The target is the urease accessory protein UreF from Bacillales: MMSFLQVAQLVDSAFPTGAFSHSFGLETYVQEERIRTIPDFLTWMEGYIQGTVAPIEGAGVYWSAIWVPAYLQQSRQQSEKQEQEKIKSKLLDLSRRMTGTRLARESREGASKIGKRYLHTVQAVYPESLLGDYAAWIKHERGDANAAIVHGWICAFLQLTPHMAVLSFLYQTVNSMLQNLIRMWSLGQTDGQKIMTALFPLLEREAAAITAEPLLPSQMYTANVMQEIAAMRHESLYSRLFMS

The starting binder is a 126-residue nanobody: QVQLVESGGGLVQAGDSLRLSCAASGRLSRASALAWFRQAPGKEREFVAAILNYRSITYYADSVRGRFTISKDNAKNTVNLRMNSLKSEDTAIYYCAAIRVRWDPDDDYIEITFYWGQGTQVTVSS

The site is largely helical, with the target's Y221 to A230 at its center and the regions around G51 and G100 alongside. Residues are numbered sequentially along each chain, without an antibody numbering scheme. All structures and effects on binding are computed, not measured. Each mutant is built on and compared with the parent sequence, the best design up to that point.

The interface of R55→N is predicted to be worse than that of the parent sequence. This CDR2 arginine lies against the target's E213, and the mutant has no reliable pose. Asparagine may lack the reach and charge that suit an acidic neighbor.

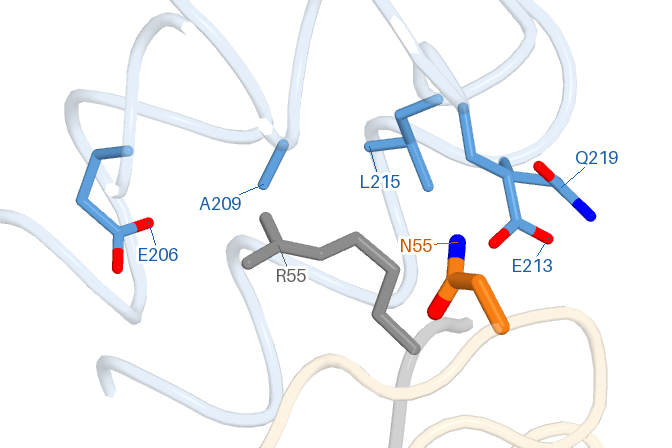
R55→N near the target's E213 and L215, with the old side chain gray, the new one orange and target residues blue. Throughout, dashed lines are the polar contacts of just the one model drawn; the description keeps to bonds found in a majority of the models.

Modelling I112→F suggests poorer binding. The CDR3 isoleucine rests on the target's V225 and L241, whereas the mutant cannot be placed with confidence. A rigid ring may be too bulky here.

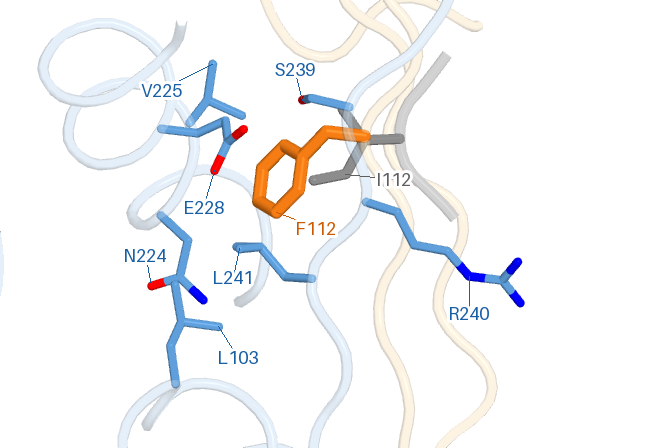
I112→F near the target's V225 and L241.

Y54→F/R102→K is expected to improve binding and becomes the parent sequence. In CDR2, Y54 only grazes the target, but F54 settles against its L215, Q219 and T222, perhaps more easily without a hydroxyl to accommodate. Binder position 102 makes no lasting contact either way, while binder D106 gains a salt bridge to the target's R142. Neither replacement is tested alone.

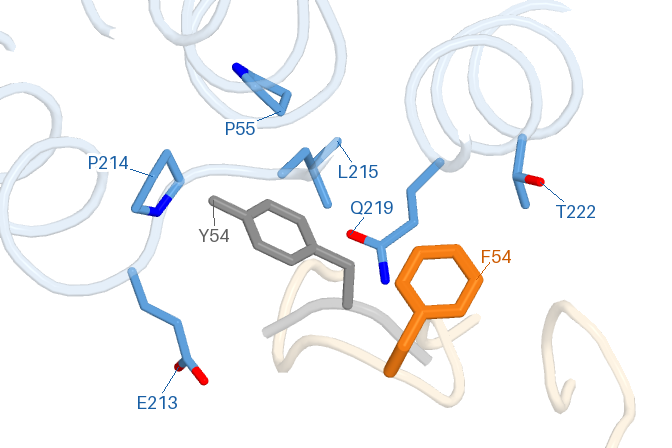
Y54→F near the target's L215, Q219 and T222.

For Y59→L, the predicted effect is strongly unfavorable. This CDR2 tyrosine hydrogen-bonds to the target backbone at G51 and A223 and lies against M226 and Q227. Leucine still touches G51 and M226 but cannot form either bond, which probably accounts for much of the loss.

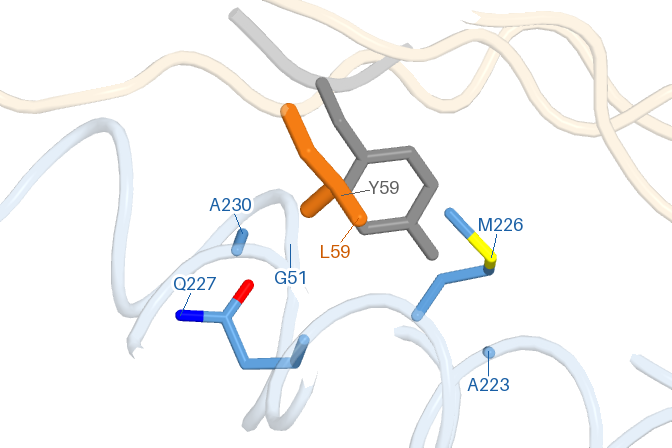
Y59→L near the target's G51, A223 and M226.

The S32→N/Y59→I mutant is predicted to bind far less avidly than the parent sequence. In CDR1, N32 adds a hydrogen bond to the target's T222. I59 contacts the target's M226 and Q227 but, like leucine, forfeits both backbone bonds, making it the likelier cause.

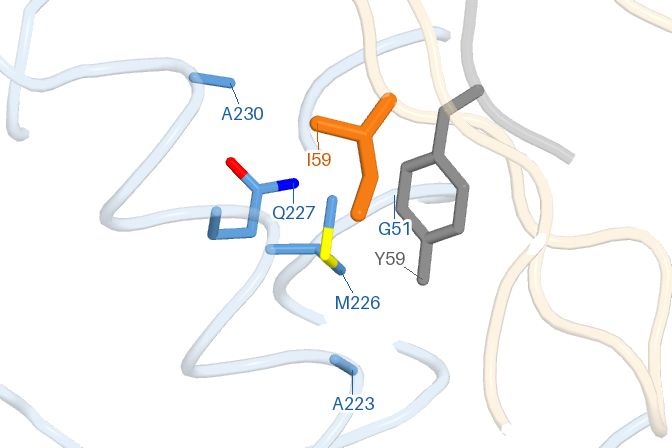
Y59→I near the target's G51, A223, M226 and Q227.

The modelled interface of V101→I/I110→L/T113→E, all in CDR3, is about as good as that of the parent sequence, which is retained. I101 extends valine's contacts with the target's Y221 and V225 to T222 and M226, and its backbone hydrogen-bonds to Y221. Binder position 110 trades the target's L241 for L103 and V225, and position 113 has no stable partner. Binder L52 loses the target's A223, possibly offsetting the gains.

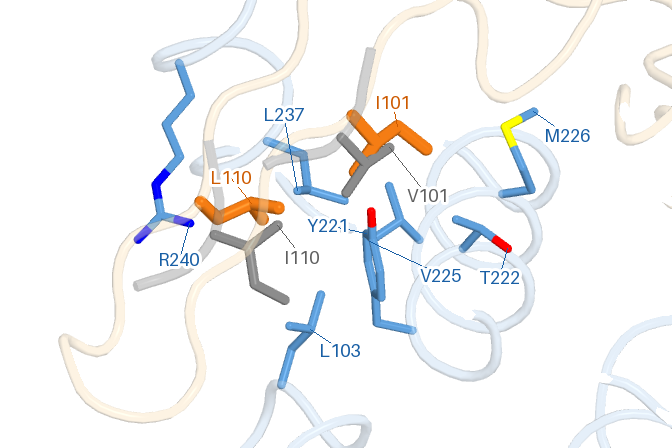
V101→I and I110→L near the target's L103, Y221 and V225.

Modelling Y59→S/K102→G/Y109→S suggests much poorer binding, and no dependable pose emerges. Binder K102 and Y109 have no persistent target contacts, so suspicion falls on S59, whose hydroxyl is probably too close to its own backbone to stand in for tyrosine's. The other two replacements could also unsettle CDR3.

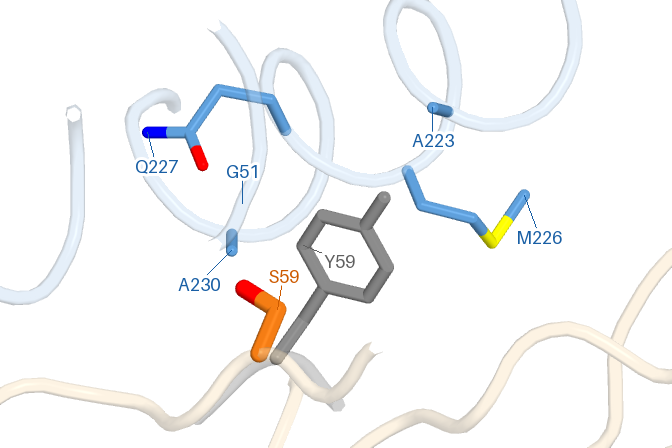
Y59→S, overlaid on the parent's pose, near the target's G51, A223 and M226.

S32→L is expected to weaken binding greatly. Serine sits against the target's T222, which the larger leucine scarcely reaches. The position may prefer a compact polar side chain, although this small contact change does not explain so large an effect.

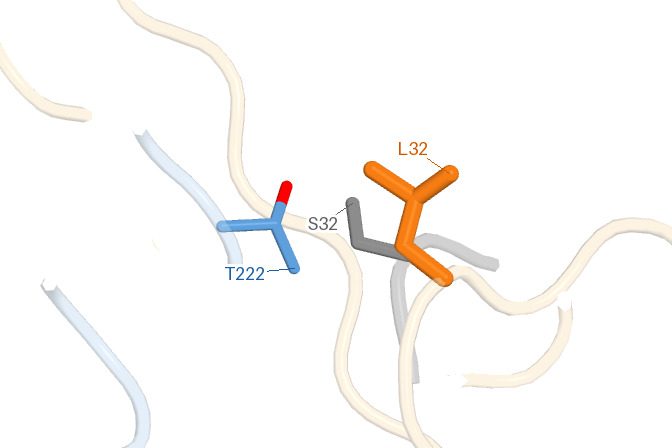
S32→L beside the target's T222.

For I57→Y/P105→V/F114→Y, the predicted effect is unfavorable. Y57 keeps isoleucine's contacts with the target's P55 and L215. In CDR3, V105 gains the target's R96 and R97, and Y114 sits more firmly on I229. Despite these and other gains, binder Y59 loses its hydrogen bond to the target's A223, which may outweigh them. The responsible replacement is not isolated.

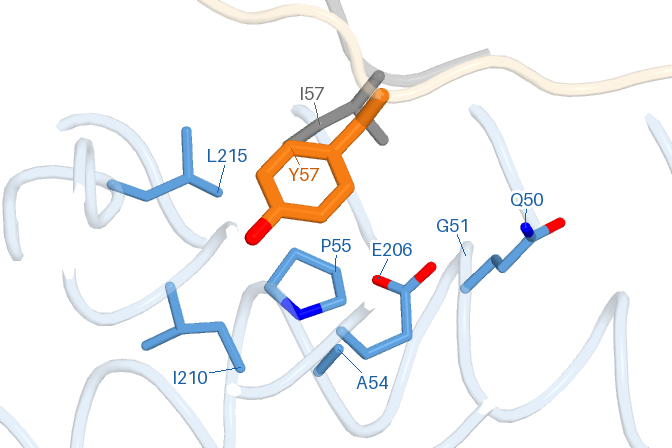
I57→Y near the target's G51, P55 and L215.

The V101→I/W103→Y mutant is predicted to bind about as well as the parent sequence and is not kept. I101 again broadens its contacts and bonds to the target's Y221. The CDR3 tryptophan spans the target's R97, G100 and Y221, but the smaller tyrosine holds only Y221, and the salt bridge from binder D106 disappears. Gains and losses may cancel.

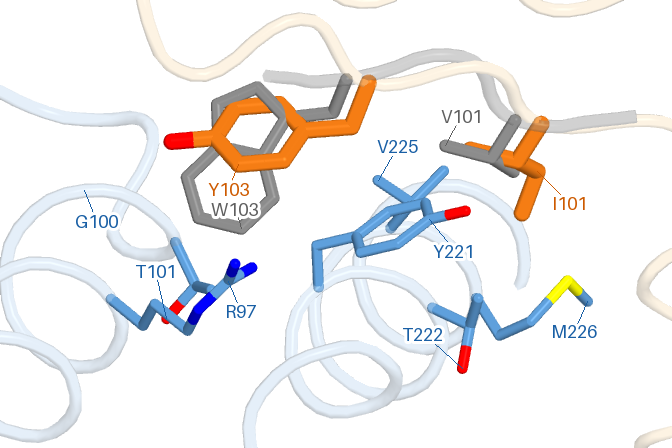
V101→I and W103→Y near the target's R97, G100 and Y221.

The modelled interface of S32→N/V101→I is better than that of the parent sequence, and both replacements are carried forward. N32 stays against the target's T222 and hydrogen-bonds to Y221, while I101 adds its backbone bond to Y221 and a contact with T222. The two converge on the same target residues, so they may reinforce each other.

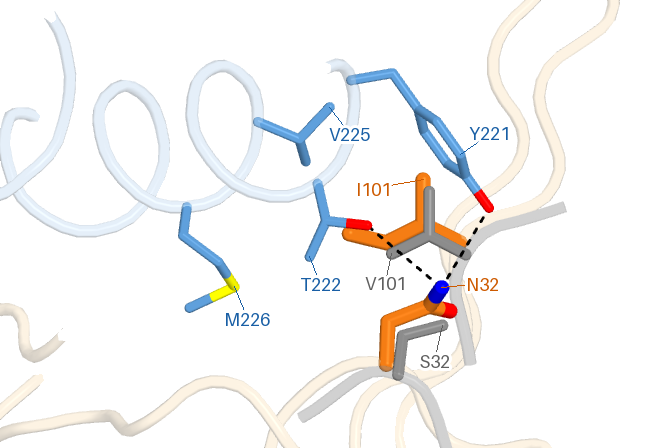
S32→N and V101→I near the target's Y221, T222 and V225.

Modelling P105→L/I110→L/T113→E suggests better binding, making this the new parent sequence. Where proline has no steady partner, L105 lies against the target's R96 and R97, plausibly along their aliphatic stems. L110 keeps the contact with the target's V225, E113 remains unengaged, and binder R55 gains a hydrogen bond to the backbone of the target's E213. L105 is the most visible change, but its share is not isolated.

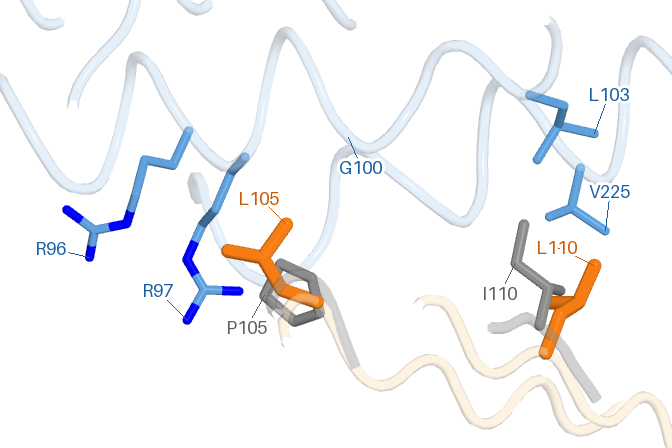
P105→L and I110→L near the target's R96, R97 and V225.

F54→Y/Y59→L is expected to worsen binding sharply. The pose shifts, and L59 again lacks the bonds to the target's G51 and A223. Y54 leaves the target's Q219 and T222 and hydrogen-bonds to the backbone of E213, while binder R55 loses its bonds to E213 and P214 and pairs with E206 instead. The new polar contacts apparently do not compensate.

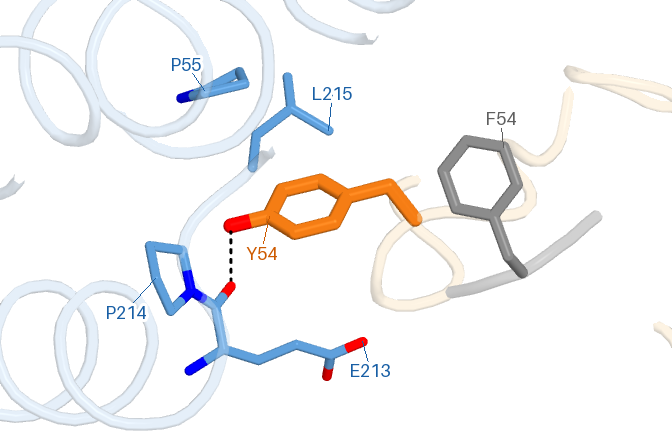
F54→Y near the target's P55, E213, P214 and L215, with the parent overlaid on the new pose.

For F54→T/Y59→R, the predicted effect is strongly unfavorable, and the pose is uncertain. Threonine is probably too small to cover the target's L215, Q219 and T222. Arginine can donate hydrogen bonds, but its flexible, charged chain seems a poor substitute for a ring against the target's M226.

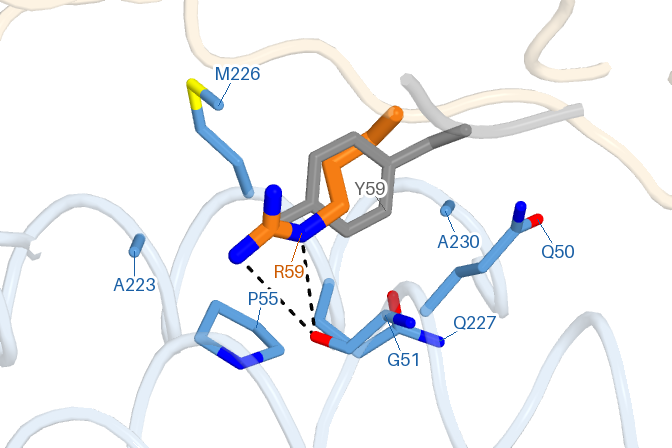
Y59→R near the target's G51, A223, M226 and Q227.

The R55→F/I101→V mutant is predicted to bind far less avidly than the parent sequence. F55 touches the target's E213, L215 and Q219 but cannot make arginine's hydrogen bonds to the backbone of E213 and P214. The neighboring binder F54 loses its hold, perhaps displaced by the new ring. V101 gives up the target's Y221 and T222, so both replacements may contribute.

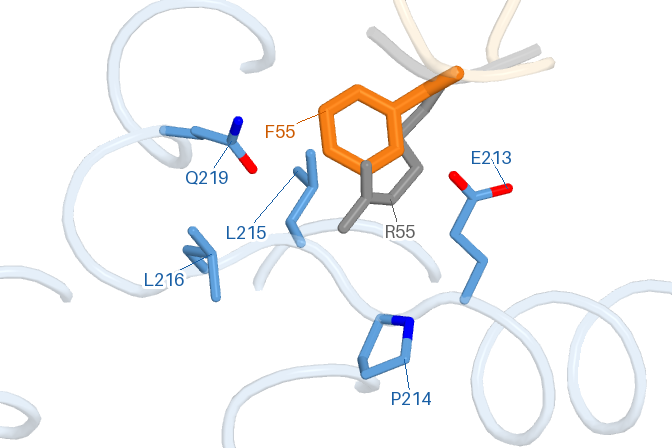
R55→F near the target's E213, L215 and Q219.

The modelled interface of W103→Y is far worse than that of the parent sequence. Tyrosine keeps the target's G100 and Y221 and adds R96 and R97, but the pose moves. Binder R55 and I101 lose their hydrogen bonds to the target's E213 and Y221, and framework D62 loses its salt bridge to the target's R34. Since the same replacement was tolerated earlier alongside V101→I, its cost appears to depend on the surrounding sequence.

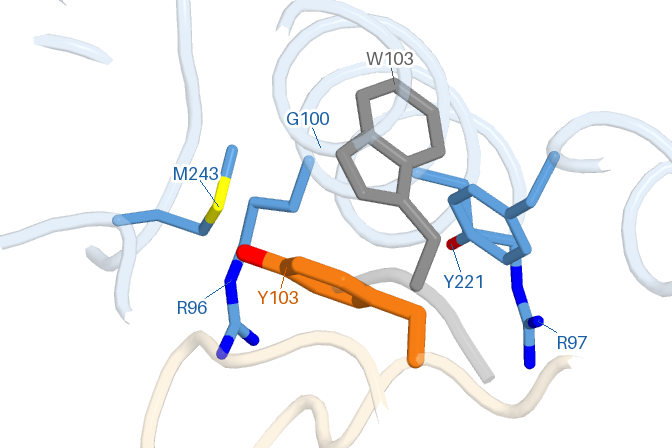
W103→Y near the target's R96, R97, G100 and Y221, with the parent overlaid on the new pose.

Modelling N53→T suggests better binding, and the replacement is kept. Neither side chain makes lasting contact from this CDR2 position, but binder I57 now meets the target's G51 and binder I101 meets M226. The effect is presumably indirect, perhaps through threonine's branching steadying the loop.

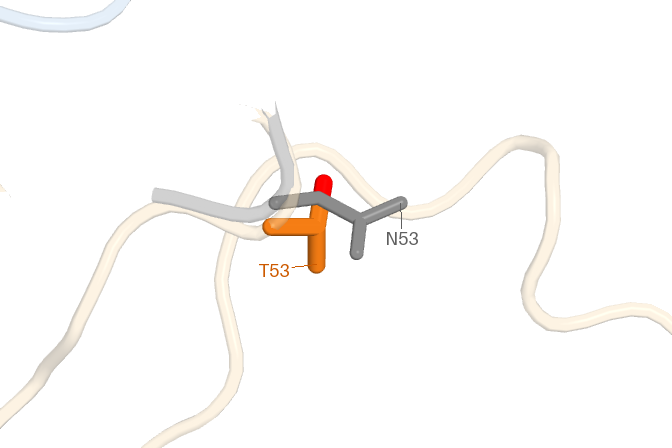
N53→T, with no target residue close enough to be drawn.

This mutant is the best design overall. It carries S32→N/N53→T/Y54→F/V101→I/R102→K/P105→L/I110→L/T113→E, and its confidently modelled interface is predicted to be far better than the starting one.

Its sequence is: QVQLVESGGGLVQAGDSLRLSCAASGRLSRANALAWFRQAPGKEREFVAAILTFRSITYYADSVRGRFTISKDNAKNTVNLRMNSLKSEDTAIYYCAAIRIKWDLDDDYLEIEFYWGQGTQVTVSS

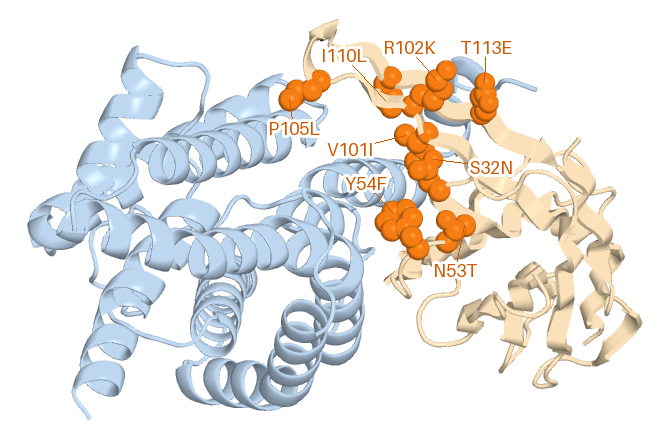
The final complex, with the target pale blue, the binder pale orange and side chains that differ from the start as orange spheres.

Against this target, the predictions favor a binder that covers the helical surface from Y221 to I229 while hydrogen-bonding to nearby backbone. Tyrosine at binder position 59 is the clearest preference, bridging the target's G51 and A223, and every mutant lacking it is predicted to be far worse. CDR2 also favors phenylalanine at 54 against the target's L215, Q219 and T222, arginine at 55 beside E213 and P214, and threonine at 53. Asparagine at binder position 32 and isoleucine at 101 together suit the target's Y221 and T222. The rest of CDR3 favors tryptophan at 103 over the target's G100 and Y221, isoleucine at 112 on V225 and, less certainly, leucine at 105 along R96 and R97.

The predictions disfavor leucine at binder position 32, phenylalanine at 112, and replacing R55 or Y59, while tyrosine at 103 is at best neutral. Added contacts do not appear to help when they come at the expense of the existing backbone hydrogen bonds.